# Substitutions in a minibinder against a NifU-like protein

Target sequence: MNRSTGTSRTWKTSHGGRTVRYSKTYLEHFQAPRNIGEIDAPEGAAEAEHKGGGCFDRIRVTLRVRGGLVEEANFKARACSGTIAAASAGTEWAAGRPLEEVARVTPETLDDLLGGVPEKKRHSVELVAEALRLASADALEG

Starting binder sequence: DEEREREARRAMRKLLRRARKQDEEKREIFVDVLEQIRNLVKNDLVNDDALEDFEEVLEQYGLDPETQKLFERIFEFSDDPEELDDFIKAFKRL

Co-folded model of the target and the binder:
Amino acid sequence: MNRSTGTSRTWKTSHGGRTVRYSKTYLEHFQAPRNIGEIDAPEGAAEAEHKGGGCFDRIRVTLRVRGGLVEEANFKARACSGTIAAASAGTEWAAGRPLEEVARVTPETLDDLLGGVPEKKRHSVELVAEALRLASADALEG
Amino acid sequence: DEEREREARRAMRKLLRRARKQDEEKREIFVDVLEQIRNLVKNDLVNDDALEDFEEVLEQYGLDPETQKLFERIFEFSDDPEELDDFIKAFKRL
């Protein structure tokens, strides 16, 4: 007996036939995050959170600033994989850069660093860009 | 808490038994995944939503469903990174 497609049955992918694919860079940052921690007496610090889309993410970013450059950037978080990966990549990116450049970081910059994030993780790059910008603004005010 | 650690240890024992049946290349993947779990547990970074993400990540490794479930239980229930370190050492001796 042959299985027939004569009934014009179309296969739906709603059962997970099309899976979300994470880039190699995303996975490296999620699975071995860099710059975890909190700087004691930082020049800039910020907390940010996101609720929605099935996620509740919290992040704290702290910055060591010397001579107008971000010398060190660290984060602590309770978050989904996207926010952890974005924070790892974003803090690594920030190290060694002018503080004013980090203050202008965009979600698109973080998305590019991660090799593209899935649409469902867009909130993560937005959240981390916000945290970096707020921590940088805090450092600029001091 | 003790129930969660007991569940994690049970999953670890099952994973070790399965690993003994694998070639060295597969066992190296298991160690890599365990070290990633240990890093995430040690740093207390993940929330409940990250478990679903971890499930999707495990699918990219191409592991069989039973092995994936064991890693997921270890990820969900482990909260002692030193115990994970000890387990990883036992794994490396295989």

The target was a NifU N-terminal domain-containing protein of the NIF FeS cluster assembly system, from a Bacteroidota bacterium. The site combined nonpolar target residues, including F30, I36, F75 and I84, with charged ones, including D57, R78, K120 and K121. The 94-residue binder met it mainly through its second and third helices and their connecting loop.

All structures and outcomes here were computed, and none was tested experimentally. Each mutant was compared with the reference, meaning the best design so far, initially the starting binder.

## 1. L45M

Binder loop residue L45 lay against target P33, I36, F75 and I84 and shared a backbone hydrogen bond with target A79. The prediction for L45M was no real difference in affinity, so leucine stayed. Methionine, also nonpolar, kept these contacts, although a few elsewhere were lost.

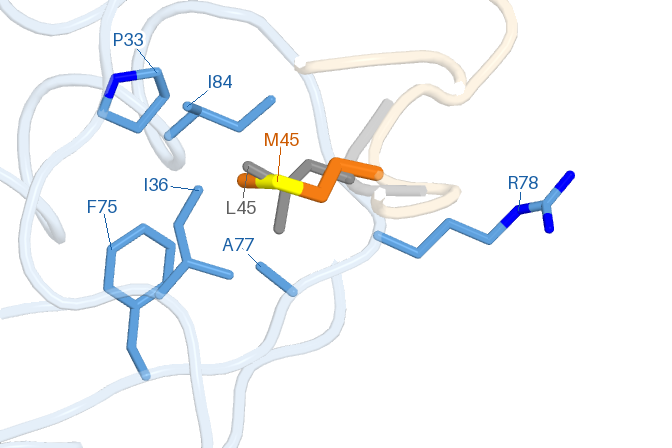
L45M with target P33, I36, F75 and I84, showing the old side chain in gray, the new in orange and target residues in blue. The close-ups each come from a single predicted structure, whose polar contacts are dashed; the text follows the consensus of the predictions, so the two can differ.

## 2. V46A

Binder loop residue V46 only grazed target F30, R78, A79 and I84. Carrying V46A, the modelled complex appeared less stable than the reference. Alanine made no lasting contact, the binder shifted, and its D44 and L45 lost bonds to target R78 and A79, respectively. Branched valine may have braced the loop.

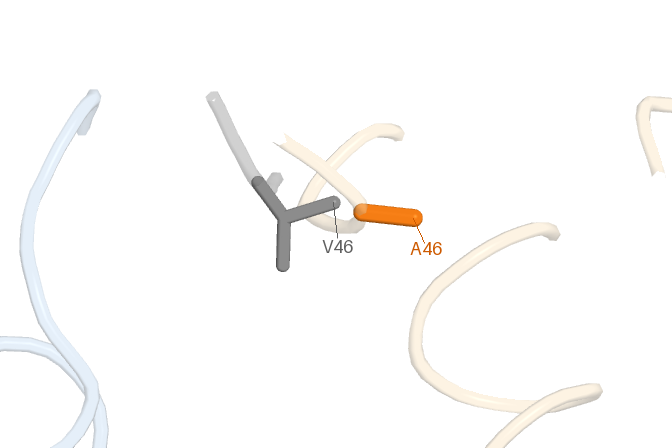
V46A, with the old binder superimposed on the new pose.

## 3. E72F

E72, in the binder's fourth helix, had no persistent target contact. Relative to the reference, E72F was predicted to favor complex formation, and this mutant became the new reference. Phenylalanine did not engage the target either, but binder D49 and A50 gained contact with target C80. The benefit was presumably indirect.

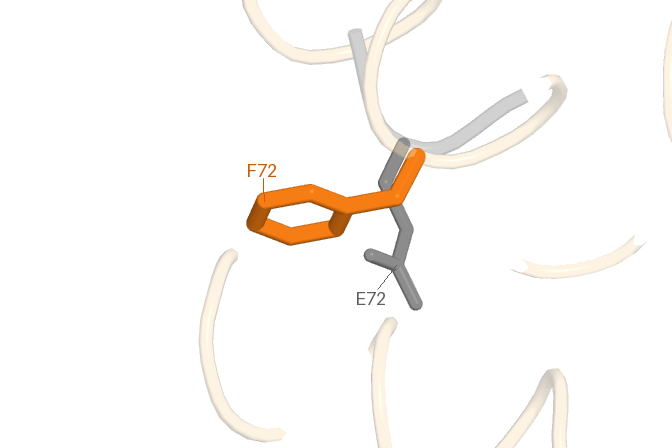
Close-up of E72F in the binder.

## 4. Q36I

Binder Q36, in the second helix, touched and hydrogen-bonded to target Q31. A loss in affinity was the predicted result of Q36I. Isoleucine still touched Q31, but its side chain could not hydrogen-bond, and the binder moved. The polar link may have helped position the helix.

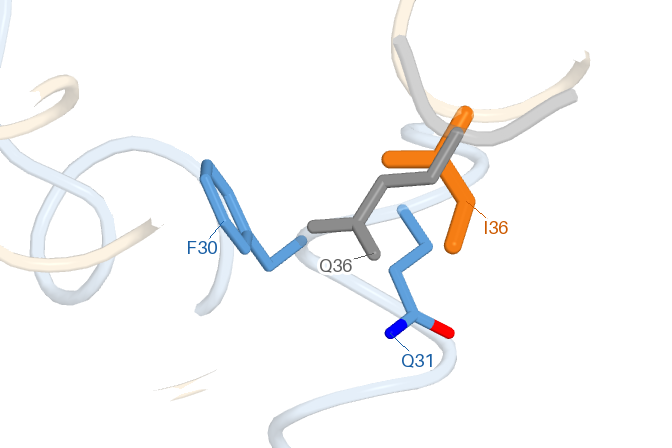
Q36I with target F30 and Q31.

## 5. D53F

Binder D53, in the third helix, hydrogen-bonded to the backbone and side chain of target S81 and formed a salt bridge with target K121. With D53F, the computed complex appeared far less stable than the reference. The ring met target Y22, Y26, L27, F30 and S81, but the binder shifted, gaining contacts with target Q31 while losing others with P33 and I36. Nonpolar packing apparently could not replace the polar bonds.

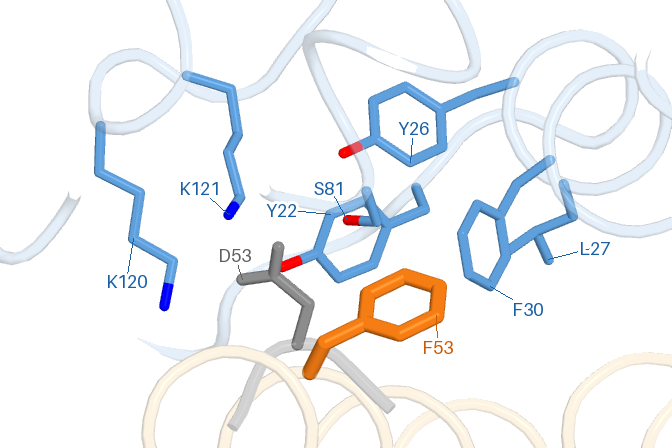
D53F with target Y22, Y26, L27, F30 and S81.

## 6. D53H

D53H put histidine in place of the binder aspartate that linked target S81 and K121. Relative to the reference, it was predicted to strongly disfavor complex formation. No reliable pose emerged, so new contacts could not be assigned. A mostly neutral ring was probably a poor substitute for a compact negative charge.

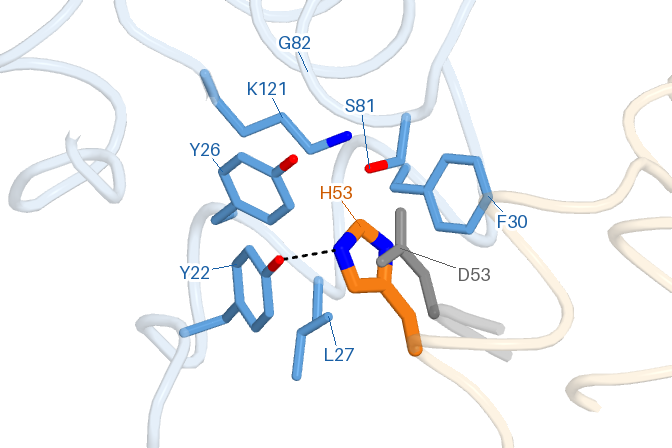
D53H with target Y22, F30, S81 and K121.

## 7. E56L

Binder E56, in the third helix, touched target V20, hydrogen-bonded to Y22 and formed a salt bridge with K120. The prediction for E56L was a large loss in affinity. Leucine rested on target Y22 without either polar bond. Binder D53 gained a hydrogen bond to that tyrosine, while binder V57 and Q60 lost their packing against it. Removing the carboxylate was the likely cost.

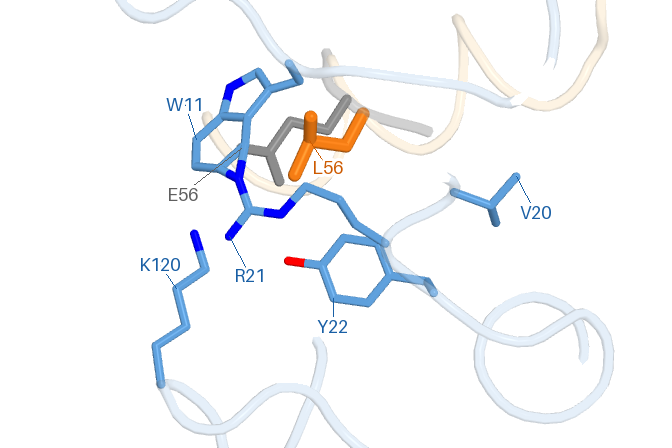
E56L with target V20, Y22 and K120.

## 8. A50K

Binder A50, in the third helix, sat against target C80. Carrying A50K, the modelled complex appeared much less stable than the reference. The binder could not be placed with confidence. A long, charged side chain may not have fitted where a methyl group had been.

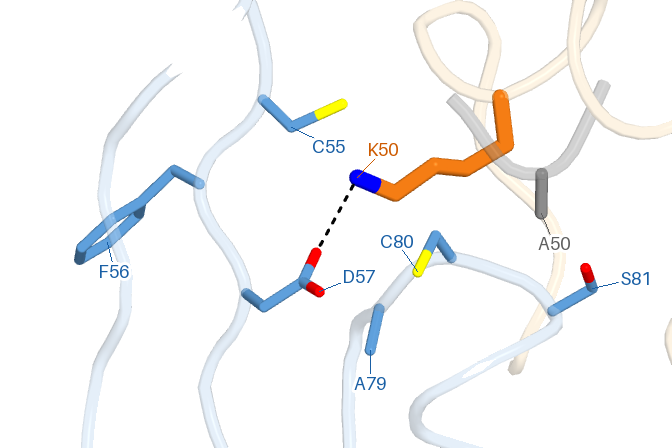
A50K with target C55, A79, C80 and S81.

## 9. D53S

D53S shortened the binder side chain that bonded to target S81 and K121. Compared with the reference, it was expected to disfavor complex formation sharply. The binding geometry was left uncertain. Serine could still hydrogen-bond in principle, but probably lacked the reach and charge to hold both partners.

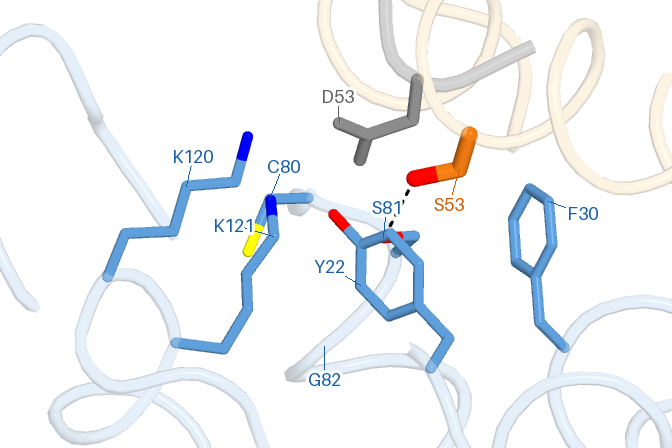
D53S with target S81, G82 and K121.

## 10. V46K

In the reference, binder V46 hydrogen-bonded through its backbone to target R78. V46K brought a large predicted loss in affinity. Lysine found no steady partner, and the binder shifted. Its N47 gained a hydrogen bond to target A79 but lost one to F56, while its D44 and L45 each lost a polar link. As with alanine, removing valine may have altered the loop's shape.

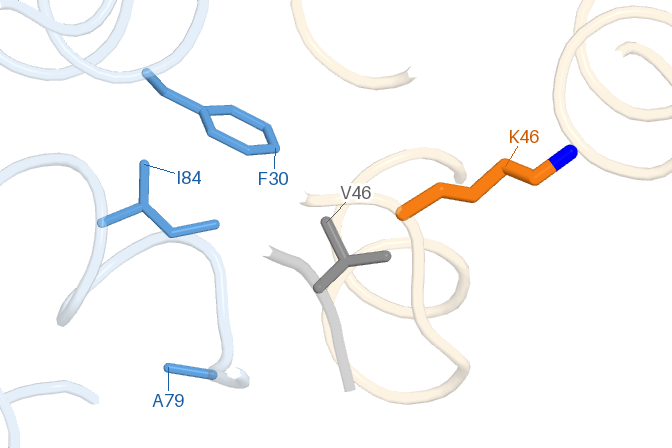
V46K with target F30, A79 and I84.

## 11. F54L

Binder F54, in the third helix, made only glancing contact with target F30. With F54L, the computed complex looked far less stable than the reference. Leucine had no sustained target contact, and the pose changed. So faint a contact hardly explained the result; the ring may instead have supported the binder's own fold.

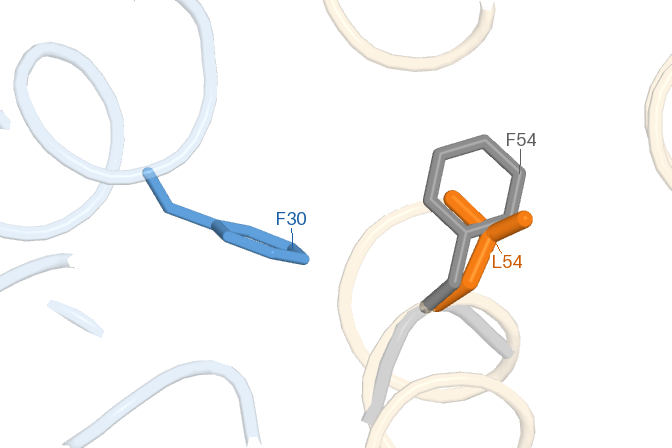
F54L with target F30.

## 12. D53E

D53E added one methylene group to the binder side chain that engaged target S81 and K121. Relative to the reference, it was predicted to greatly disfavor complex formation. No dependable arrangement was found. Since glutamate kept the charge, the substitutions at this position together suggested that aspartate's exact length mattered too.

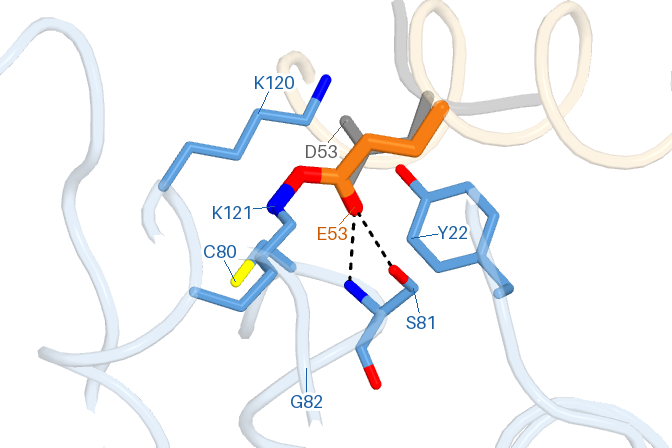
D53E with target S81, K120 and K121.

## 13. D44W

Binder loop residue D44 formed a salt bridge with target R78. For D44W, the prediction was a steep drop in affinity. The binder's placement was too uncertain to interpret. Tryptophan removed the charge that complemented the arginine, and its bulk may also have disturbed the loop.

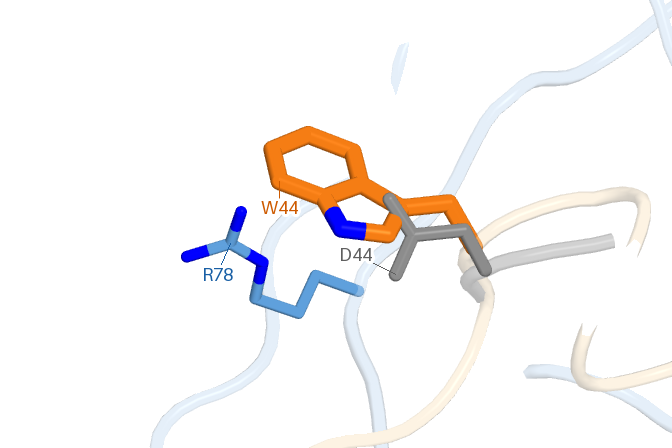
D44W with target R78.

## 14. E56W

E56W replaced the binder glutamate that contacted target V20, Y22 and K120. Carrying it, the modelled complex appeared much less stable than the reference. Tryptophan lay against target R18 and Y22, but the salt bridge vanished, and binder V57 and Q60 lost contacts. Like leucine, it apparently could not make up for glutamate's polar bonds.

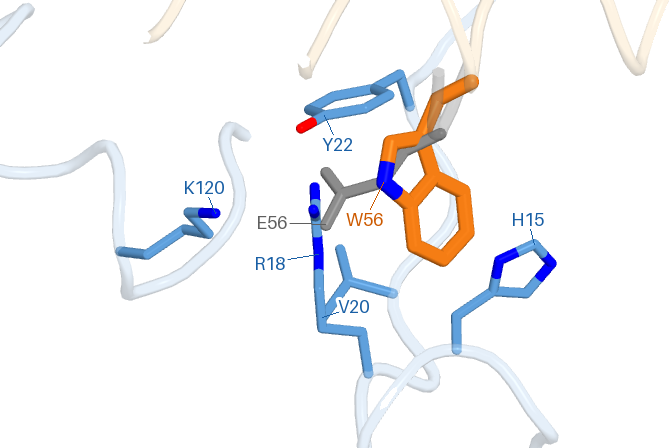
E56W with target R18, V20, Y22 and K120.

## 15. L40K

Binder L40, in the second helix, leaned on target F30. Against the reference, L40K was computed to strongly disfavor complex formation. Lysine still reached F30, but binder Q36, L45 and D49 each lost a contact. Placing a charge at this nonpolar surface probably carried a desolvation penalty.

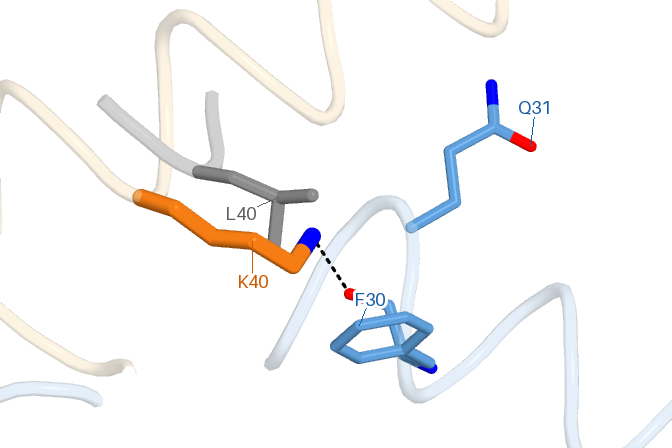
L40K with target F30 and Q31.

## 16. L45F

In the reference, binder L45 nestled among target P33, I36, F75, A77 and I84. The expected effect of L45F was a large loss in affinity. No trustworthy binding mode resulted. The rigid ring may have been too bulky for a pocket that had admitted leucine and flexible methionine.

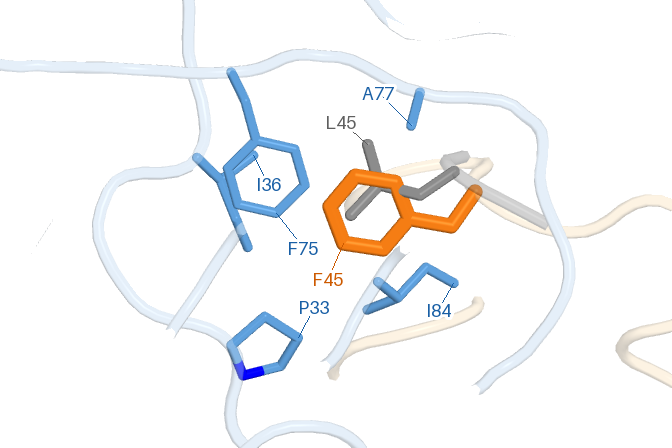
L45F with target P33, I36, F75, A77 and I84.

## 17. L45M

L45M again replaced the leucine in that target pocket, this time in a binder containing E72F. The modelled complex appeared less stable than the reference. Methionine kept most contacts but missed target A77, and binder N47 no longer lay against target R78. Leucine had not packed against A77 in the starting design, which might explain why this substitution had been neutral there.

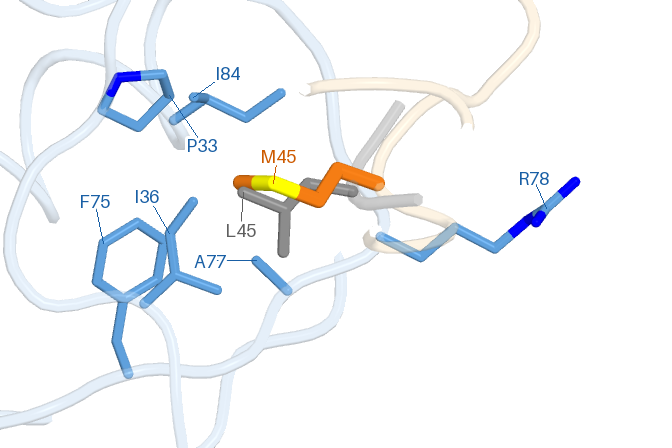
L45M with target I36, F75, A77, R78 and I84.

## 18. N47D

Binder loop residue N47 hydrogen-bonded to target D57 and the backbones of F56, A79 and C80, and rested against R78 and A79. Relative to the reference, N47D was predicted to disfavor complex formation severely. Aspartate retained only the packing against A79. Exchanging the amide for a carboxylate removed a hydrogen-bond donor and probably introduced repulsion from target D57.

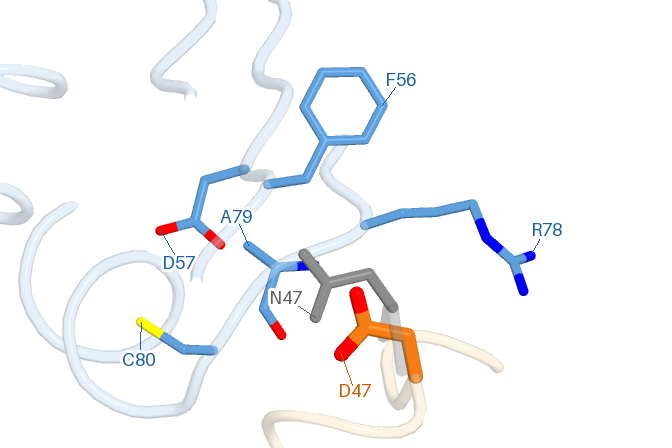
N47D with target F56, D57, R78, A79 and C80.

## 19. G62D

Binder G62, in the loop after the third helix, had no lasting target contact. The prediction for G62D was a gain in affinity, and this mutant became the reference. Aspartate also made no steady contact, while binder L45 gained packing against target K76 and binder Y61 lost its hydrogen bond to target Q31. These changes did not clearly explain the gain, though replacing glycine may have stiffened the loop.

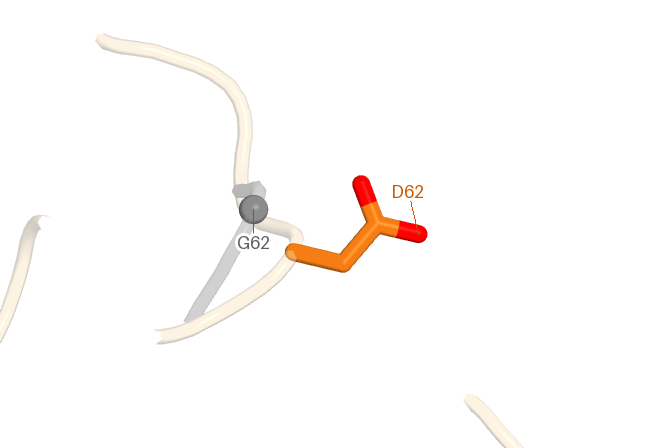
G62D, with the old binder superimposed on the new pose.

## The final design and the target's preferences

Best design: DEEREREARRAMRKLLRRARKQDEEKREIFVDVLEQIRNLVKNDLVNDDALEDFEEVLEQYDLDPETQKLFFRIFEFSDDPEELDDFIKAFKRL

This binder carried E72F and G62D, both outside the contact surface. Its interface was modelled with confidence, and it was predicted to bind far better than the starting design.

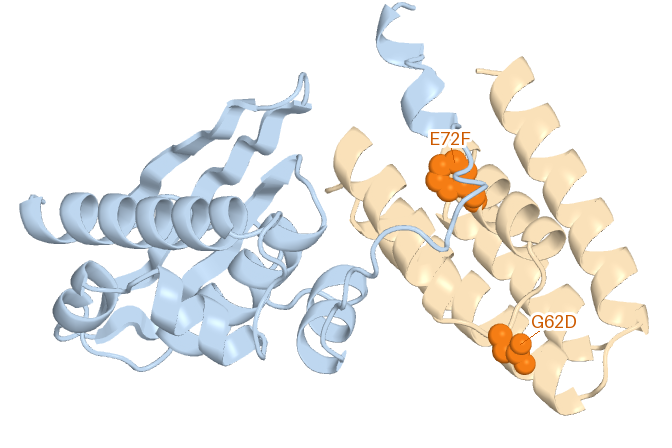
The final complex, with the target in pale blue, the binder in pale orange and the E72F and G62D side chains as orange spheres.

In the binder's central loop, the predictions favored acidic D44 opposite target R78, leucine at position 45 in the nonpolar pocket, valine at 46, and the amide of N47 beside target D57 and the nearby backbone. In the third helix, they favored small A50 against target C80, aspartate specifically at 53 for target S81 and K121, aromatic F54, and acidic E56 for target Y22 and K120. In the second helix, they favored polar Q36 by target Q31 and nonpolar L40 on target F30.

The predictions argued against trading these polar side chains for hydrophobic ones, adding bulk at binder positions 45 or 50, or introducing charge at 40, 46 or 47. They favored preserving the contact residues and making substitutions away from the interface, such as phenylalanine at 72 and aspartate at 62.